# Tuning a nanobody against a fumarylacetoacetase-like protein

The target is a bacterial fumarylacetoacetase-like C-terminal domain-containing protein.

Target sequence: MTGKVKLLPPILPGKIIALGRNFAKHAKEQNAPVPVEPIIFEKAASSIIGHDSPVVYPSFMVKEFKNEARVDHEVELAVIIGKKASKVKAKDAMKYVFGYTIINDVSARNIQEIDFKKTQPWFRSKCIDTFCPIGPLVVTKDEIKNPHNLNVELRVNGKIRQSDSTKNFIFKIPEMIEYITKYLTLLPGDVISTGTPDGISPVFPGDVMEAEIEKIGVLRNKVVKEKY

Starting nanobody, numbered sequentially along its chain: QVQLVESGGGLVQAGGSLRLSCAASGRKFVLLNRGWFRRAPGKEREFVATIHWITGETFYTDSVKGRFTISRDHAKNTVSLQMNSLRPEDTAVYYCAASTSFFPIRSVEDVEYWGQGTRVTVSA

All structures and binding effects described here are computed predictions, not measurements.

## 1. K28F and F29Y

In the binder's CDR1 loop, Lys28 touches target Glu143, and Phe29 touches target Leu137. How would you describe the impact of K28F and F29Y on binding?

Prediction: Strongly negative, most likely. No reliable pose emerges, so the starting design remains the current lead. Losing a positive charge beside the glutamate may contribute.

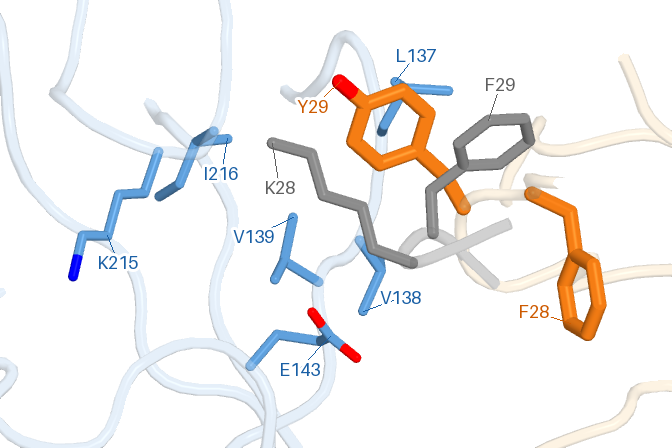
K28F and F29Y overlaid on the earlier pose near target Leu137 and Glu143, with old side chains gray, new ones orange and target residues blue. The close-ups each come from a single predicted structure, whose polar contacts are dashed; the text follows the consensus of the predictions, so the two can differ.

## 2. V30L and F59I

Binder Val30 touches target Phe98 and Val138, sharing a backbone hydrogen bond with the latter; CDR2's Phe59 meets target Leu8. Do V30L and F59I raise, lower or preserve binding?

Prediction: They lower it sharply. The mutant has no clear placement, perhaps because the longer leucine disturbs the backbone pairing.

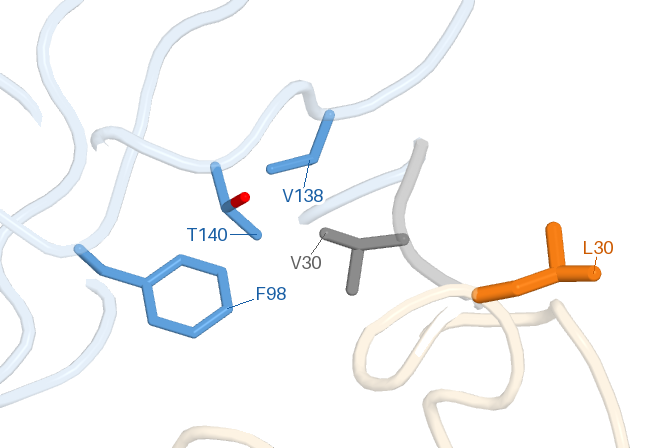
V30L beside target Phe98 and Val138.

## 3. N33T and E57R

Binder Asn33 has no lasting target contact, and Glu57 grazes target Ile11. Do N33T and E57R leave binding better or worse than the current lead's?

Prediction: Neither; it looks about equal, and the pair is dropped. Thr33 stays unengaged, while Arg57 rests on target Ile11 without evident benefit.

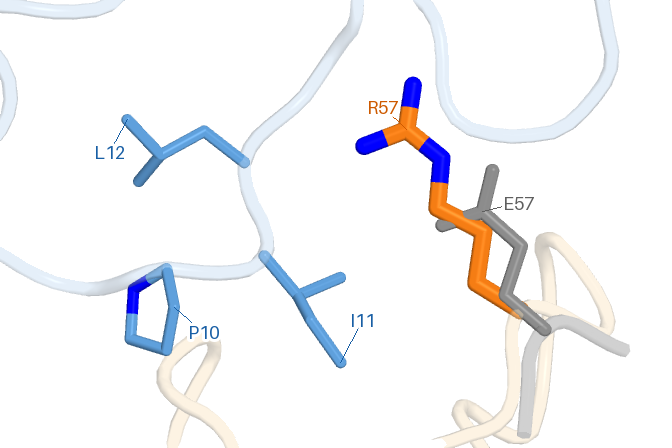
E57R near target Pro10, Ile11 and Leu12.

## 4. H52F and T100V

Binder His52 lacks a steady partner, while CDR3's Thr100 touches target Leu137. Suppose H52F and T100V are introduced: what happens to binding?

Prediction: Probably little change, so neither is kept. Val100, shaped like threonine, retains the contact. Binder Phe52, Thr55 and Phe103 pick up target Ile11, Pro188 and Gly50, respectively, so added contacts need not mean improvement.

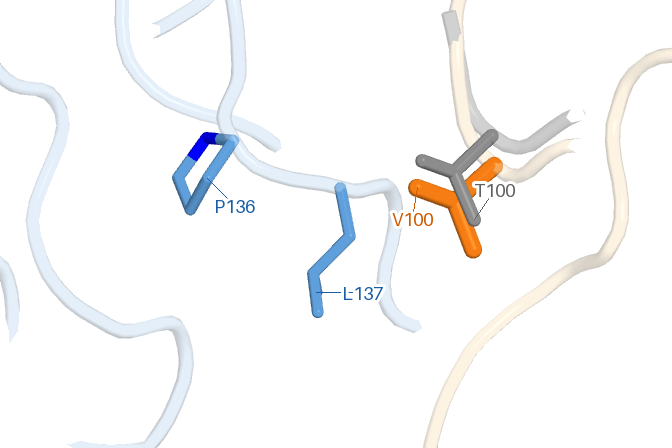
T100V beside target Pro136 and Leu137.

## 5. N33T and P104A

Binder Pro104 lies against target Pro9 and Pro10, while Asn33 is unengaged. If we introduce N33T and P104A, should we expect improvement?

Prediction: No, expect no meaningful change, and the current lead stands. Ala104 meets target Ile11, as does binder His52, while Thr33 brushes it. These gains may simply offset the lost proline contacts.

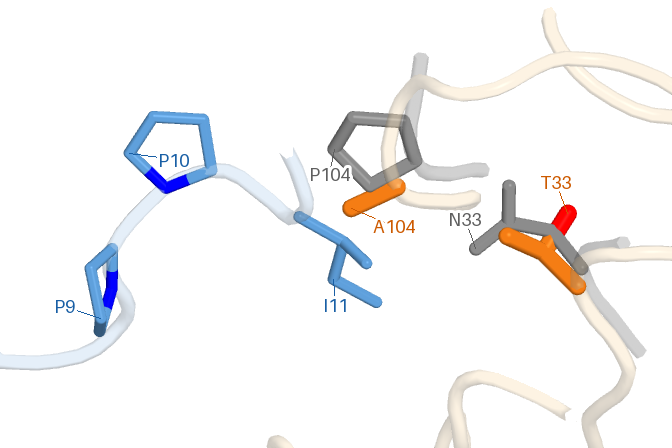
P104A and N33T near target Pro9, Pro10 and Ile11.

## 6. F103I and P104T

Binder Phe103 touches target Leu12, Ile48 and Ile49, and its neighbour Pro104 covers target Pro9 and Pro10. Is binding diminished with F103I and P104T?

Prediction: Yes, diminished. No dependable pose forms; isoleucine may be too small to span the hydrophobic patch under the ring.

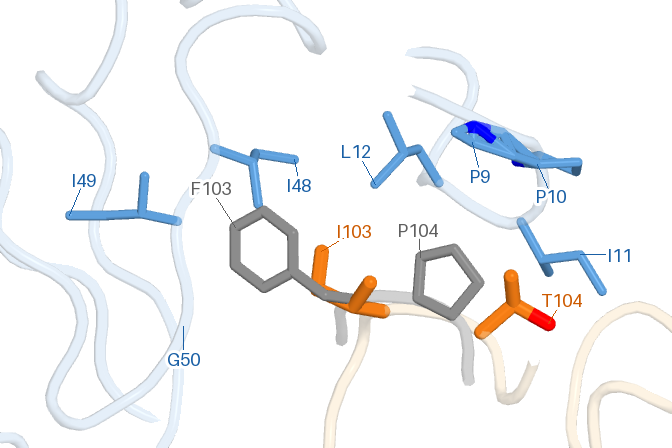
F103I and P104T near target Pro10, Leu12 and Ile48.

## 7. T50Y and F59Y

In CDR2, Thr50 makes no stable target contact, and Phe59 leans on target Leu8. What impact do T50Y and F59Y have on binding?

Prediction: Very negative, most likely. The mutant finds no settled position. Tyrosine at 50 could crowd the binder's own loops, though the added hydroxyl at 59 may also matter.

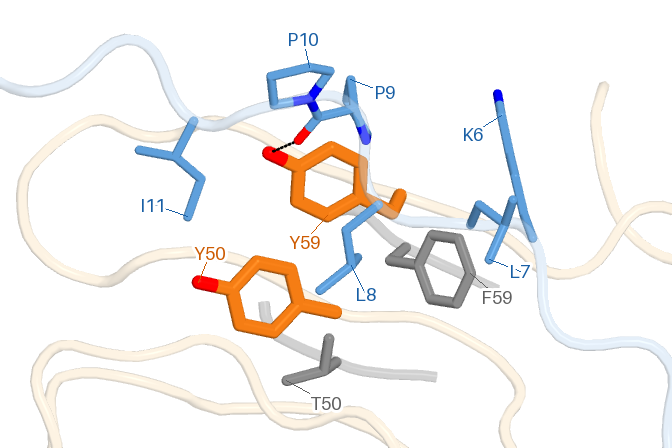
T50Y and F59Y near target Leu8, Pro9 and Pro10.

## 8. H52F and E57R

Binder His52 has no steady partner, and Glu57 only skims target Ile11. Do H52F and E57R together raise, lower or preserve binding?

Prediction: They raise it greatly, making this mutant the current lead. Phe52 sits on target Ile11, while Arg57 has no lasting contact. The pose shifts: binder Phe102 gains a backbone hydrogen bond with target Ile11 and touches Gly135, while binder Ile54 reaches target Leu12 and binder Phe103 leaves it.

A nonpolar ring plausibly suits the isoleucine. Yet neither mutation helps in its earlier pairing, suggesting that they cooperate; the contacts do not explain arginine's part.

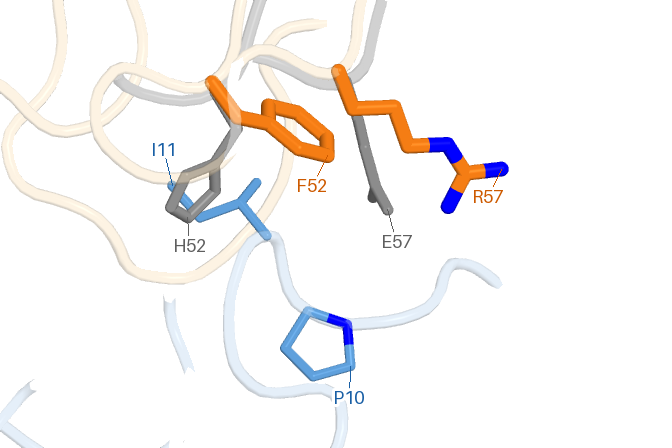
H52F and E57R near target Pro10 and Ile11.

## 9. T55L and S101I

Binder Thr55 lightly touches target Ile11, Leu12, Pro188 and Gly189; binder Ser101 brushes the same isoleucine. Do T55L and S101I leave binding better or worse than the current lead's?

Prediction: Far worse. No trustworthy pose appears, possibly because these spots lack room for larger hydrophobic groups.

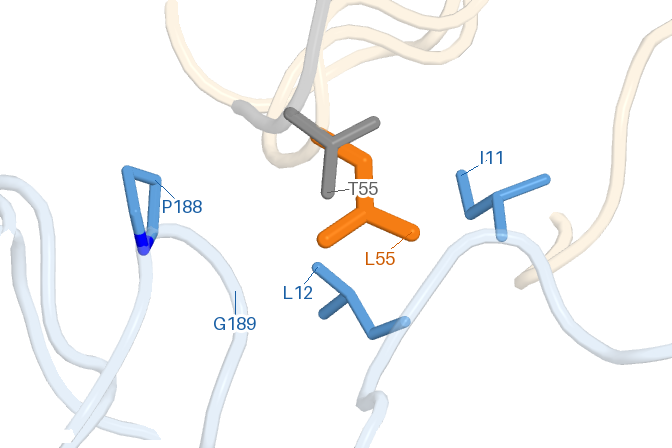
T55L overlaid on the earlier pose near target Leu12 and Pro188.

## 10. V30I and F103V

Binder Val30 still holds target Phe98 and Val138, while binder Phe103 now touches target Pro10, Ile48 and Ile49. Suppose we make V30I and F103V: what happens to binding?

Prediction: It probably weakens severely. The mutant cannot be placed reliably. Valine may cover too little of the ring's patch, and position 30 may resist enlargement.

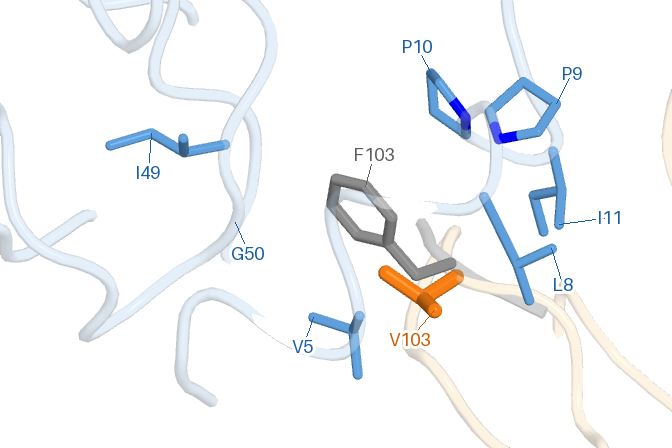
F103V overlaid on the earlier pose near target Pro10 and Ile49.

## 11. T55P and S99T

Binder Thr55 sits loosely by target Leu12 and Pro188, and CDR3's Ser99 has no regular partner. Should we expect T55P and S99T to improve the binder?

Prediction: No, expect a decline. Pro55 meets target Pro188, Thr99 stays unengaged, and binder Ile54 trades target Leu12 for Pro188. Proline's rigidity may bend CDR2 unfavorably.

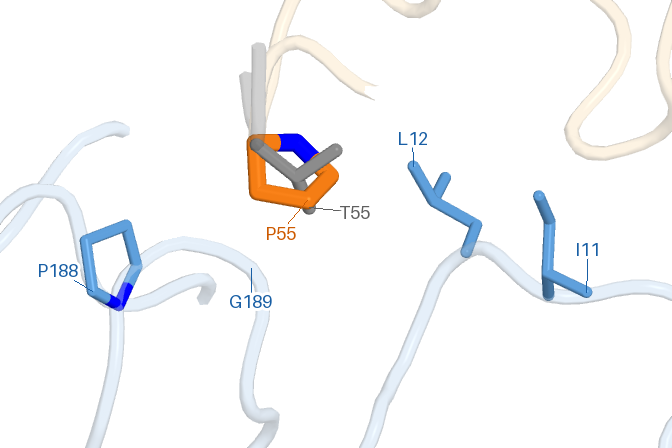
T55P near target Leu12 and Pro188.

## 12. T55I and R106M

Binder Thr55 grazes the surface around target Pro188, while CDR3's Arg106 rests on target Leu8. Is binding diminished with T55I and R106M?

Prediction: Yes, greatly. No clear pose results. Hydrophobic bulk at 55 is again a suspect, but so is losing the arginine.

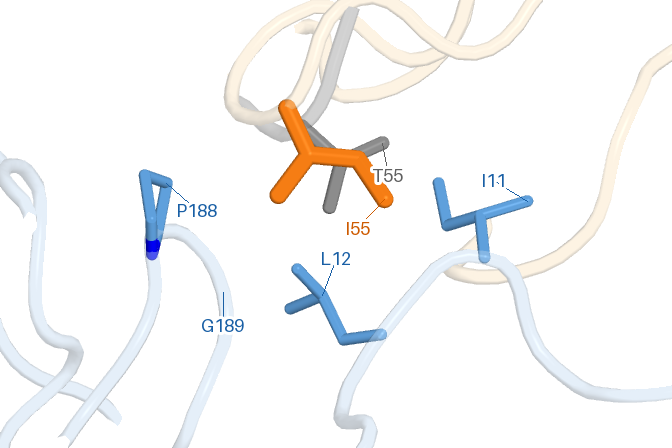
T55I overlaid on the earlier pose near target Pro188 and Gly189.

## 13. F52M and F102L

Binder Phe52 touches target Ile11. Binder Phe102 hydrogen-bonds to that residue's backbone and nestles among target Leu12, Thr101, Ile134, Gly135 and Val138. How would you describe the impact of F52M and F102L?

Prediction: Strongly negative, most likely. The mutant lacks a dependable pose. Both replacements are hydrophobic, so ring size or shape probably matters at one or both sites.

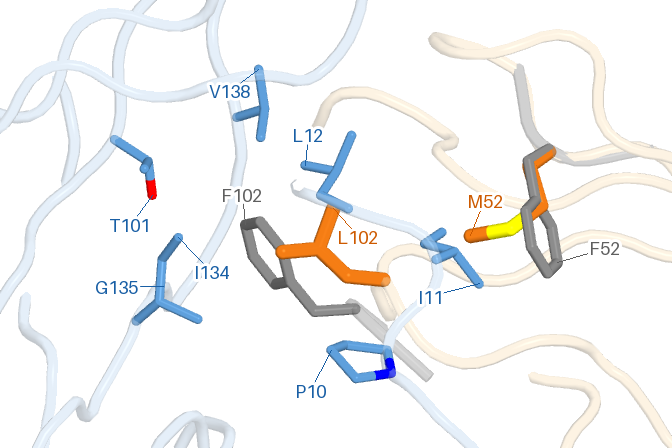
F52M and F102L overlaid on the earlier pose near target Ile11, Ile134 and Val138.

## 14. K28L and L32M

Binder Lys28 skims target Val139 and Glu143, and binder Leu32 contacts target Ile11 and Val138. Do K28L and L32M raise, lower or preserve binding?

Prediction: They lower it sharply. No settled complex emerges. The lost charge may matter, or flexible methionine may fit less snugly than leucine.

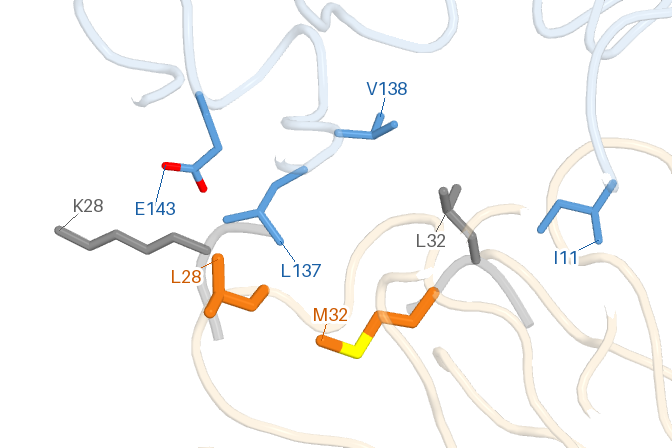
K28L and L32M overlaid on the earlier pose near target Ile11, Val138 and Glu143.

## 15. T55N and P104A

Binder Thr55 only brushes the target around Leu12 and Pro188, while binder Pro104 now touches target Leu8 and Ile11. Do T55N and P104A leave binding better or worse?

Prediction: Far better, and this mutant becomes the current lead. Asn55 settles against target Leu12 and Pro188, while Ala104 contacts target Pro10 and hydrogen-bonds to its backbone. Binder Phe52, Ile54 and Phe59 gain target Leu12, Pro188 and Pro10, respectively. Binder Phe102 loses its bond to target Ile11 and its Gly135 contact, and binder Phe103 leaves target Pro10.

Unlike proline, alanine has a backbone NH to donate, which may explain the gain. However, P104A brings no benefit in mutant 5, so any contribution likely depends on the surrounding mutations.

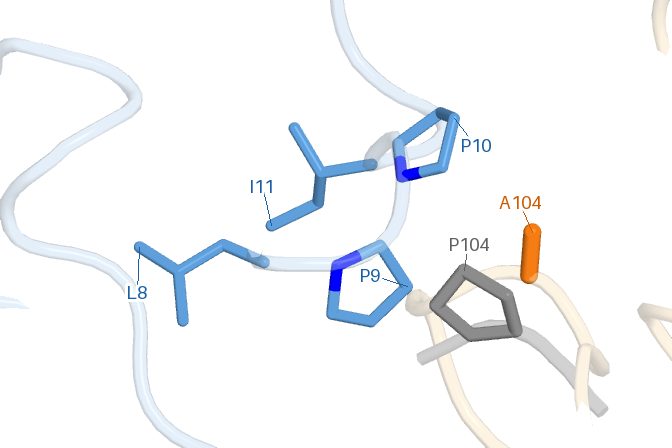
P104A beside target Leu8, Pro10 and Ile11.

## 16. R57G and F102Y

Binder Arg57 grazes target Pro10 and Ile11. Binder Phe102 now shares a backbone hydrogen bond with target Leu12 and touches it, Ile80, Thr101, Ile134 and Val138. Suppose R57G and F102Y are introduced: what happens to binding?

Prediction: It probably weakens greatly. The pose moves, leaving Gly57 unengaged and Tyr102 against target Pro13, Ile80 and Ile134, without the backbone bond. Binder Ala104 gains target Ile11, but binder Asn55, Phe59 and Phe103 lose target Leu12, Pro10 and Pro9, respectively. The largely nonpolar pocket may disfavor a hydroxyl, and glycine may loosen CDR2.

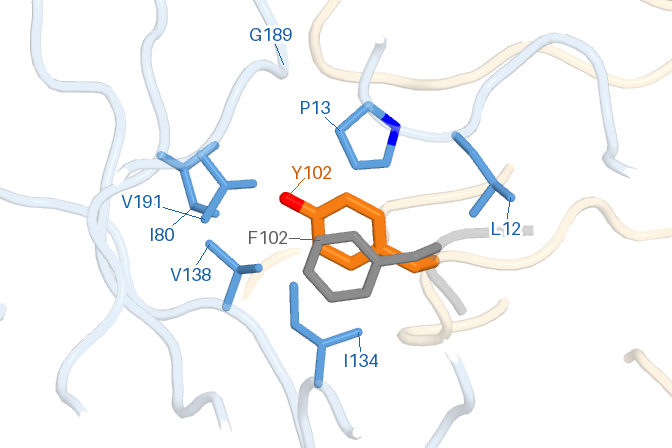
F102Y near target Pro13, Ile80 and Ile134.

## 17. I54K and A104Y

Binder Ile54 touches target Leu12, Phe98 and Pro188, while binder Ala104 hydrogen-bonds to target Pro10. If we introduce I54K and A104Y, should we expect improvement?

Prediction: No, expect a steep decline. No reliable pose forms. Lysine would bring charge into a hydrophobic patch, and tyrosine could crowd the backbone pairing.

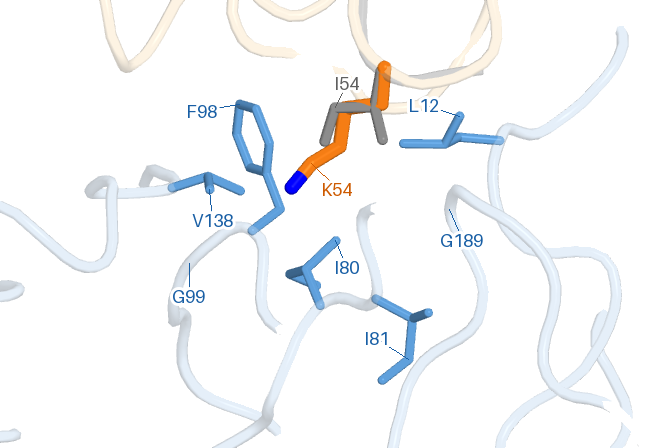
I54K overlaid on the earlier pose near target Leu12 and Phe98.

## What this target wants

The best predicted design is mutant 15, carrying H52F, T55N, E57R and P104A: QVQLVESGGGLVQAGGSLRLSCAASGRKFVLLNRGWFRRAPGKEREFVATIFWINGRTFYTDSVKGRFTISRDHAKNTVSLQMNSLRPEDTAVYYCAASTSFFAIRSVEDVEYWGQGTRVTVSA

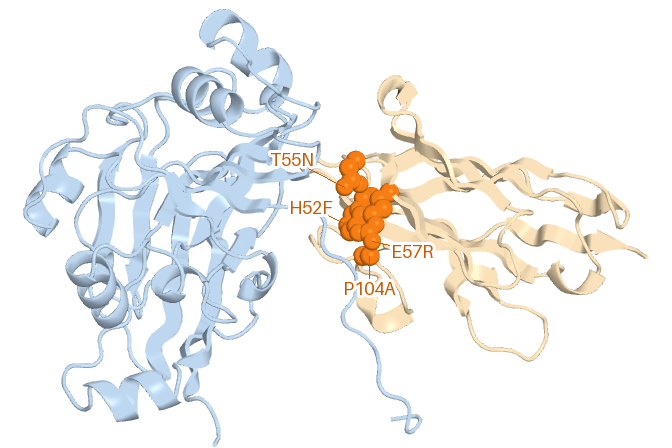
The final complex, with the target pale blue, the binder pale orange and mutated side chains as orange spheres.

The predictions favor a hydrophobic interface secured by backbone hydrogen bonds from binder Val30, Phe102 and Ala104 to target Val138, Leu12 and Pro10, respectively. Because every mutant changes two residues, single-position preferences are inferences.

In CDR3, they favor Phe102 in the pocket around target Ile80 and Ile134, Phe103 against target Ile48, and a small alanine at 104 when paired with Asn55. In CDR2, they favor aromatic Phe52 alongside Arg57, with nonpolar Ile54 and polar Asn55 by target Leu12 and Pro188, and Phe59 on target Pro10. In CDR1, they favor keeping Lys28, with Phe29, compact Val30 and Leu32 along target Leu137 and Val138.

They argue against removing the rings at binder positions 52, 102 or 103, enlarging 30, or placing a hydroxyl at 102, a charge at 54, proline or hydrophobic bulk at 55, or a large ring at 104.